Interviewer: The binder covers a mostly helical surface of HoxF, a subunit of a bacterial NAD-reducing hydrogenase, where aromatic and aliphatic side chains lie alongside acidic ones.

The target sequence is: MDEDDCMVNIAKFYLDFTQDESCGKCTPCRIGTKRMYEILDKITIGEGTMEDITKLRNLGKMIKDSALCGLGQTAPNPVLSTLEYFYDEYLAHIQDKRCPAGACKALAKYKIDADKCIGCTACARVCPVNCIEGKPKQKHVIDAEKCIACGACYTACKFDAVIRP

The starting minibinder, 88 residues long, is: SERRKEVIANIIANMLVDAFIFTLEEYEKYAENFGRKDIEKLLNRAKSPRTKKLLEALLNAPEEFLEAFLKEFRKVMRIHYEFIIHHQ

Backbone model:
């Protein structure tokens, strides 16, 4: 794991790993962590809401308060700590529908900074699905619905006008 | 970035503590002393490919990250130990 990891996605991965690898001794904490996973999944695909943050905090507290074993005491902690220390990454997923690290494929959107684009057409020429519109010397715009998130436009742009997710 | 490393190390520590069934003696022992040699013992004990791959990755991790992981692992083991002795 490195500096470019999405902390929301890592918390989701943690819950998936724990549900897959745990002994399953504490049914109430297993149900609660599955619920947390479902909420994190919603957030990673752009369907999250601000209410989901409250739900995650309340679930974490409820799991810890009702846990019959040590696993239940620690199981929500990775989710809660990412909410505490990387709250801005959660907000980016919920409010901006954007993953700052670019790891959540459902939110991987390339776009063009109109202030930096000079209209050289390099990005449009390299796009394998022809999702970039623009005439020479005019600002270009990426059609996010057609984009396959391949990154060719980012690589081709000499003016740093392509913003990768 | 230092905070990101610490949080990731804690997450991995939680994953590995959850992946094994430890005795009360092991919780107490590892809460006080856990090092690279103990990671190797857990690797030999692991049954799941996912758990084995995670332990192998830790053994090959940069020394700085491994030290952060060892610190967080001992903390998580301490939490479990304290829970058990106060709820028996």

How much do we know about this pair?

Designer: The structures and binding effects are a prediction model's guesses, presumably sensible but never measured. Each step makes replacements in the binder and is compared with the working design, the best so far.

Interviewer: Would the V7->N + N14->L + H80->F variant lose grip on the target?

Designer: Yes, its predicted grip loosens. In binder helix 1, N7 gains a hydrogen bond to target S81, but L14 loses target Y14. In helix 5, F80 cannot keep histidine's hydrogen bond to target T74 and only grazes that residue. Any of these replacements could be responsible.

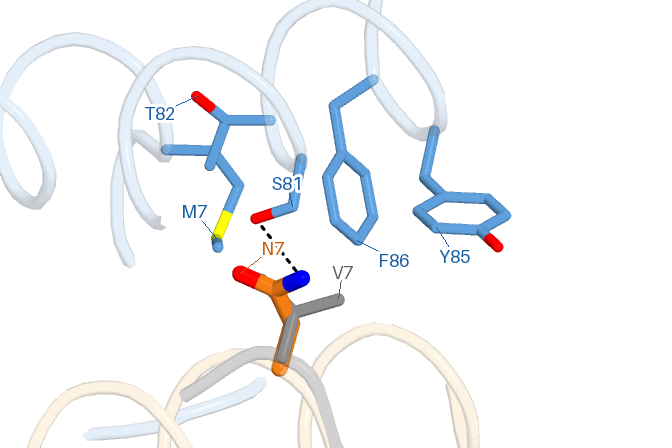
V7->N near target M7, S81 and F86, with the old side chain gray, the new one orange and target residues blue. Only one of the repeated predictions is pictured each time, with dashes for its possible hydrogen bonds; the discussion ignores those that don't recur across predictions.

Interviewer: In the model, does V7->I + I8->Y + H80->S tighten or loosen the complex?

Designer: It loosens it. Binder I7 adds target Y85, while binder Y8 trades target M7 for M1 and a hydrogen bond to D5. The short S80 scarcely reaches target G70 and T74, so the losses may outweigh the additions.

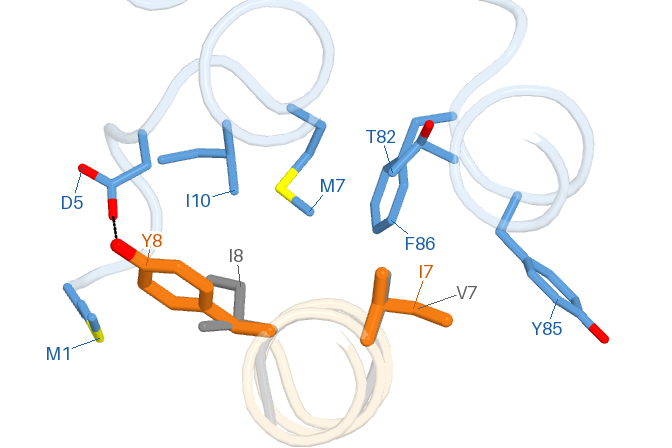
V7->I + I8->Y near target M1, D5, M7 and Y85.

Interviewer: Should M15->Y go into affinity maturation?

Designer: No, it is predicted to undermine binding severely. Binder M15, in helix 1, nestles against target F13, Y14 and F17. Tyrosine yields no reliable bound arrangement, perhaps because its rigid ring cannot fit where flexible methionine does.

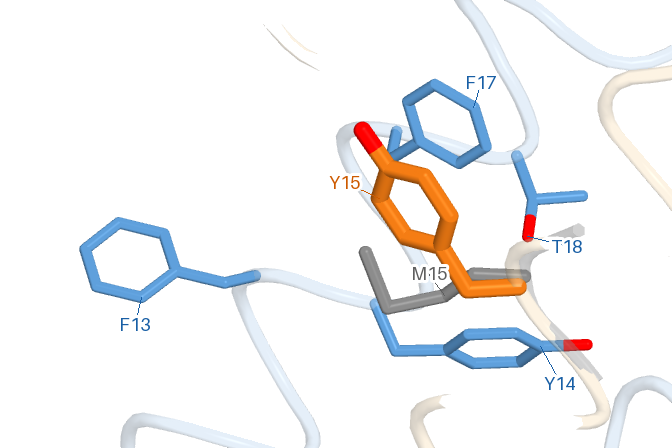
M15->Y near target F13, Y14 and F17.

Interviewer: Does I11->L + M15->P improve binding, or is it a liability?

Designer: It's a major predicted liability. Binder I11 normally lies against target I10, Y14 and P78, but this variant cannot be placed with confidence. Proline probably disrupts helix 1 while removing methionine's packing, though leucine may contribute.

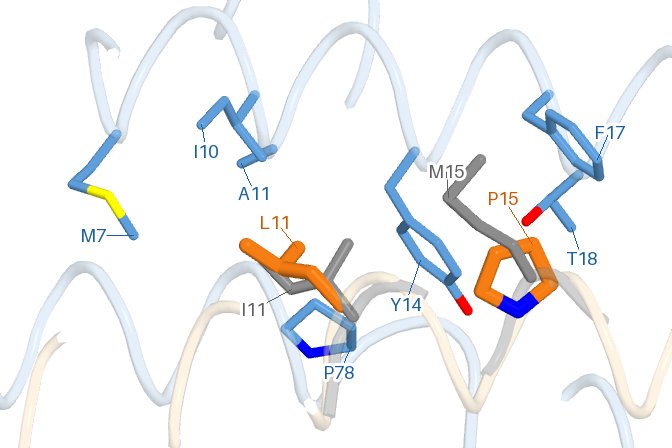
I11->L + M15->P near target I10, Y14, F17 and P78.

Interviewer: Judge N14->S: does binding drop?

Designer: No, predicted binding holds about steady. The smaller serine keeps target Y14 and lets go of P78, suggesting that contact is dispensable here. The starting sequence remains the working design.

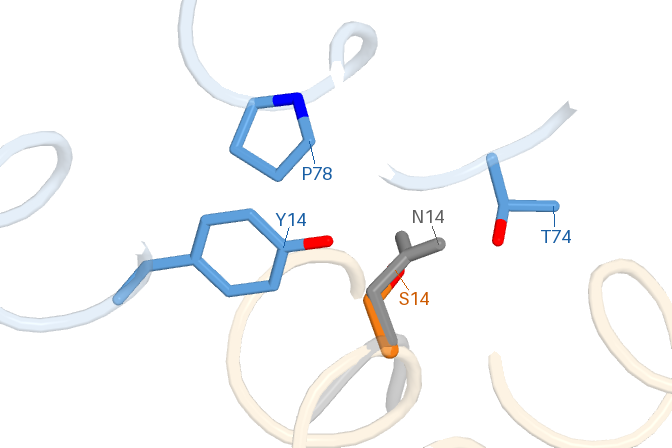
N14->S near target Y14, T74 and P78.

Interviewer: What's the verdict on I11->M + D18->A?

Designer: Favorable: stronger predicted binding, so both enter the working design. Binder M11 keeps isoleucine's partners and adds target A11. Farther along helix 1, A18 gives up a hydrogen bond to target T18 but still touches T18 and L71. Binder N14 gains a hydrogen bond to target T74, though some neighboring packing is lost. Methionine's reach could help, as could removing a charge beside leucine; neither is isolated.

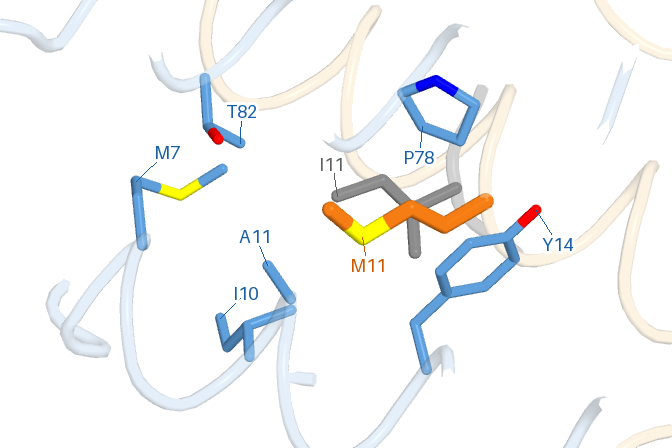
I11->M near target I10, A11, Y14 and P78.

Interviewer: Would an I12->V variant lose grip?

Designer: No, its expected grip stays about the same, and it isn't kept. Binder I12 merely brushes target M1 and valine makes no lasting contact, so little seems at stake.

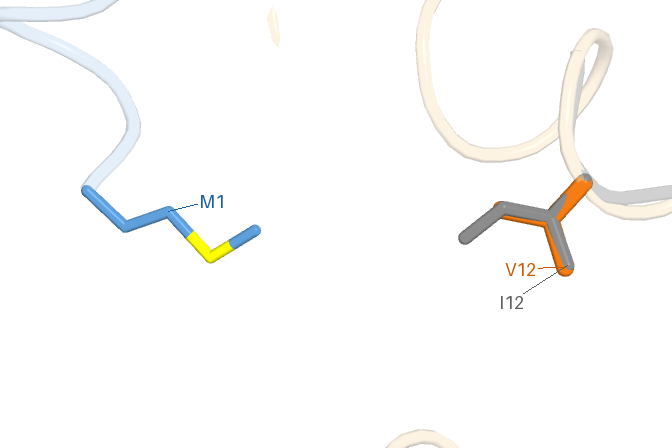
I12->V near target M1.

Interviewer: Does M15->L + F83->Y tighten or loosen the modelled complex?

Designer: It loosens it greatly. Binder L15 keeps target Y14 and F17 and adds T18, while Y83, in helix 5, loses target L68. Binder N14 and I79 also stop packing against target T74. Leucine's branching or tyrosine's hydroxyl may shift how the helices sit.

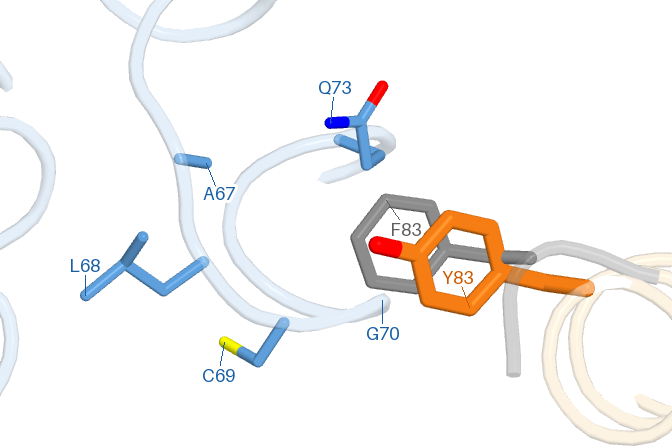
F83->Y near target L68, C69, G70 and Q73.

Interviewer: Does M11->F belong in affinity maturation?

Designer: No, it seems to undermine binding in the model. The ring retains methionine's partners and adds target V79 and T82, while binder N14 loses packing against target T74. The contacts don't readily explain this; perhaps the ring is too bulky to settle comfortably.

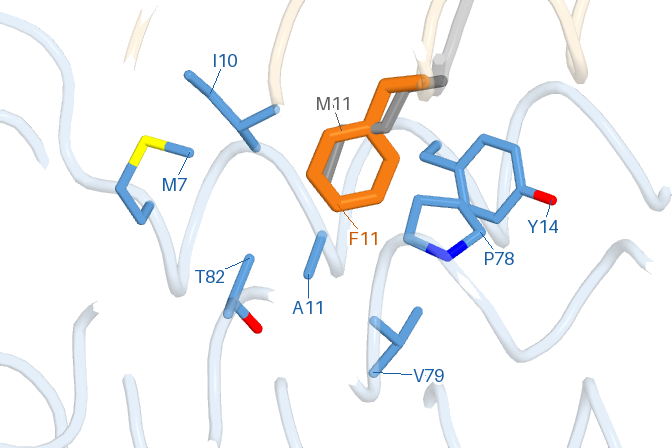
M11->F near target Y14, P78, V79 and T82.

Interviewer: Is R4->Y + N14->A an improvement or a liability?

Designer: A predicted liability. Binder R4, early in helix 1, forms a salt bridge with target E89. Uncharged tyrosine loses it and hydrogen-bonds to the backbone of target D2 instead of D5. Binder A14 cannot hydrogen-bond to target T74. Either polar loss could matter.

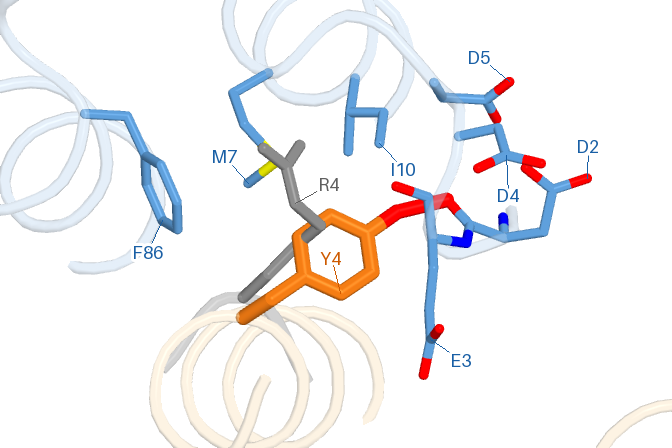
R4->Y near target D2, D5, M7 and F86.

Interviewer: Judge R4->K + N14->K: does binding fall?

Designer: Yes, computed binding drops. Binder K4 preserves arginine's contacts, including the salt bridge. Binder K14 adds target P78 and hydrogen-bonds to the backbone of T74, but neither it nor binder I79 now packs against that threonine. That may be the cost, though I can't separate the lysines' effects.

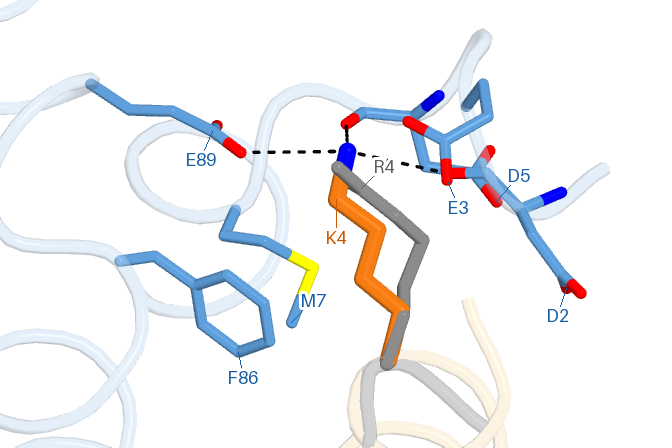
R4->K near target D5, M7, F86 and E89.

Interviewer: What's the verdict on N14->M + A18->Q + A19->P?

Designer: Unfavorable: weaker predicted binding. Binder M14 touches target T74 without the hydrogen bond, and binder Q18 loses target L71. Proline still meets target E21 but may distort helix 1. The working design still carries only I11->M + D18->A.

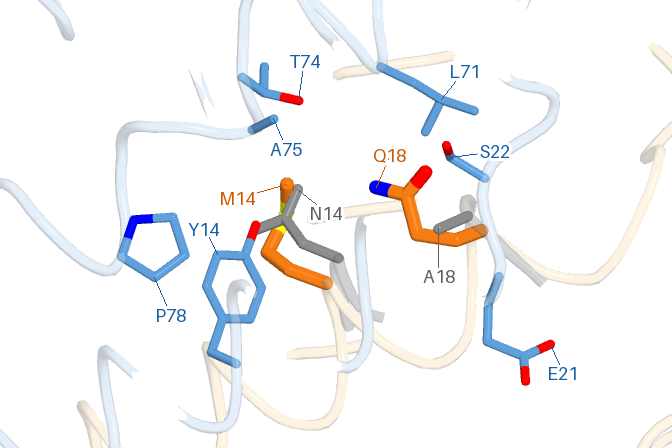
N14->M + A18->Q near target Y14, L71, T74 and P78.

Interviewer: Would M15->L + A18->L + R50->L lose grip?

Designer: Yes, its predicted grip loosens sharply. Binder L15 and L18 keep their predecessors' partners. In helix 4, L50 still touches target F17 but cannot form arginine's salt bridges with target D16 and D20. Binder T51 also loses its hydrogen bond to target E21. Disengaging from this acidic patch is a plausible cause, though L15 or L18 may contribute.

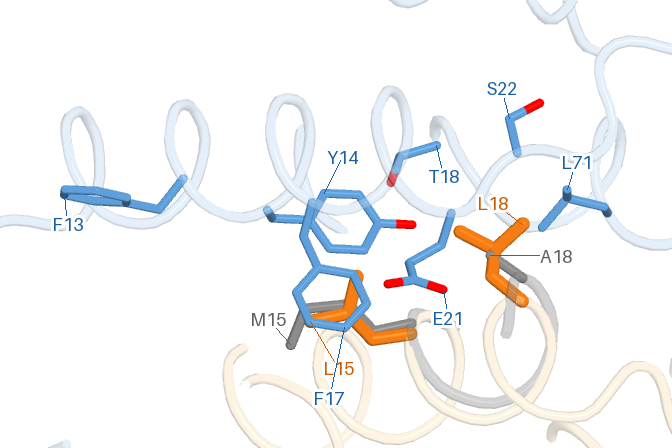
M15->L + A18->L near target Y14, F17, T18 and L71.

Interviewer: In the model, does E2->S + A19->S + H80->Q tighten or loosen the complex?

Designer: It tightens it, and all three join the working design. Binder H80 by now only rests against target G70 and T74, whereas glutamine hydrogen-bonds to both, reaching G70 through its backbone. Binder S19 skims target F17 and E21, and binder V17 picks up target L71. Position 2 has no persistent contact either way. Glutamine's amide is a tempting explanation, but shedding a negative charge might also suit this acidic target.

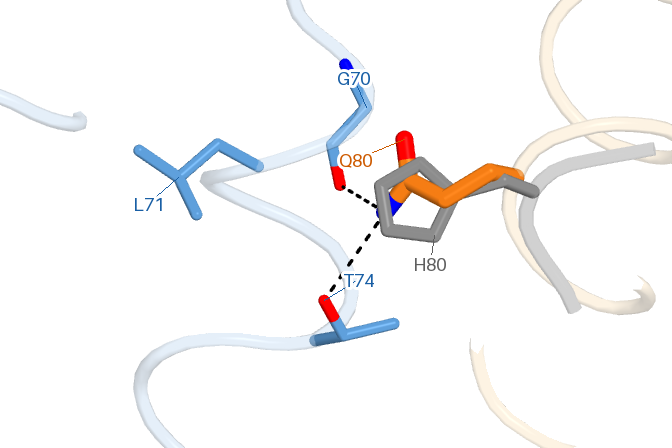
H80->Q near target G70, L71 and T74.

Interviewer: Should I21->G go into affinity maturation?

Designer: Yes, it is predicted to boost binding, and the working design takes it. Neither residue at this binder loop position makes lasting contact with the target, so contacts don't explain the gain.

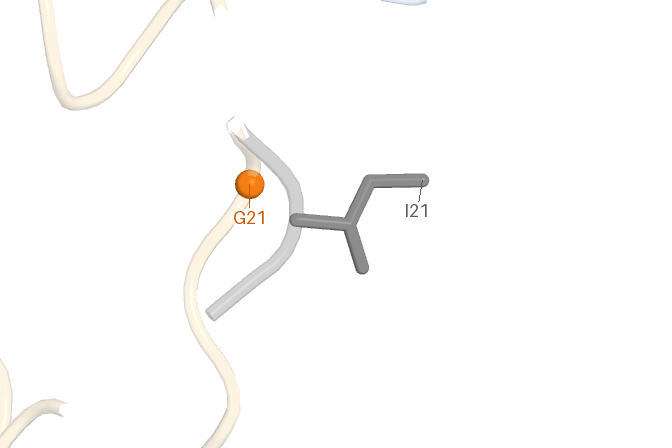
I21->G, with no target residue close enough to be drawn.

Interviewer: Does M11->L + R50->L improve binding, or is it a liability?

Designer: It's a large predicted liability and is left out. Binder L11 loses target A11, and binder L50 again forfeits the salt bridges to target D16 and D20. The repeat points toward arginine's importance, although R50->L never appears alone.

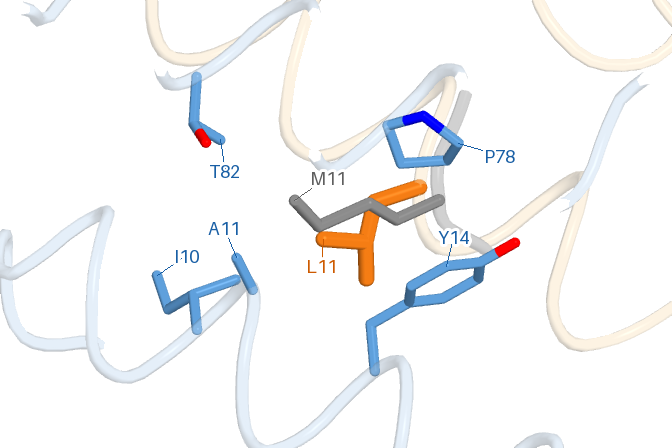
M11->L near target I10, A11, Y14 and P78.

Interviewer: Which design comes out best overall?

Designer: The one carrying E2->S + I11->M + D18->A + A19->S + I21->G + H80->Q. It is predicted to bind far better than the start, with a confidently modelled interface.

Its sequence is: SSRRKEVIANMIANMLVASFGFTLEEYEKYAENFGRKDIEKLLNRAKSPRTKKLLEALLNAPEEFLEAFLKEFRKVMRIQYEFIIHHQ

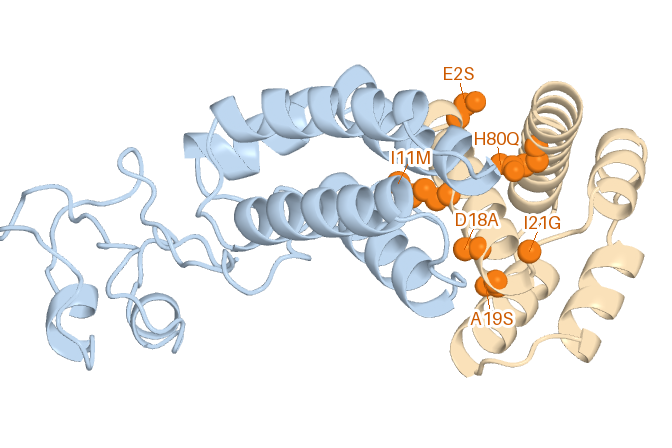
The whole final complex, with the target pale blue, the binder pale orange and side chains that differ from the start as orange spheres.

Interviewer: What does this target want from a binder?

Designer: The predictions favor a nonpolar face on helix 1: V7 and I8 against target M7, flexible M11 among target I10, A11, Y14 and P78, M15 against target Y14 and F17, and small A18 beside target T18 and L71.

Around that core, they favor positive charges, with binder R4 meeting target E89 and binder R50 meeting target D16 and D20. The hydroxyls of binder S48 and T51 suit target E21. The amides of binder N14 and Q80 suit target T74, while binder F83 covers target L68, C69, G70 and Q73. Away from the interface, glycine is preferred to isoleucine at binder position 21.

They argue directly against tyrosine at binder position 15 and phenylalanine at 11. Less directly, from combined replacements, they discourage proline in helix 1, leucine at 15, phenylalanine or serine at 80, and giving up the positive charge at 4 or 50.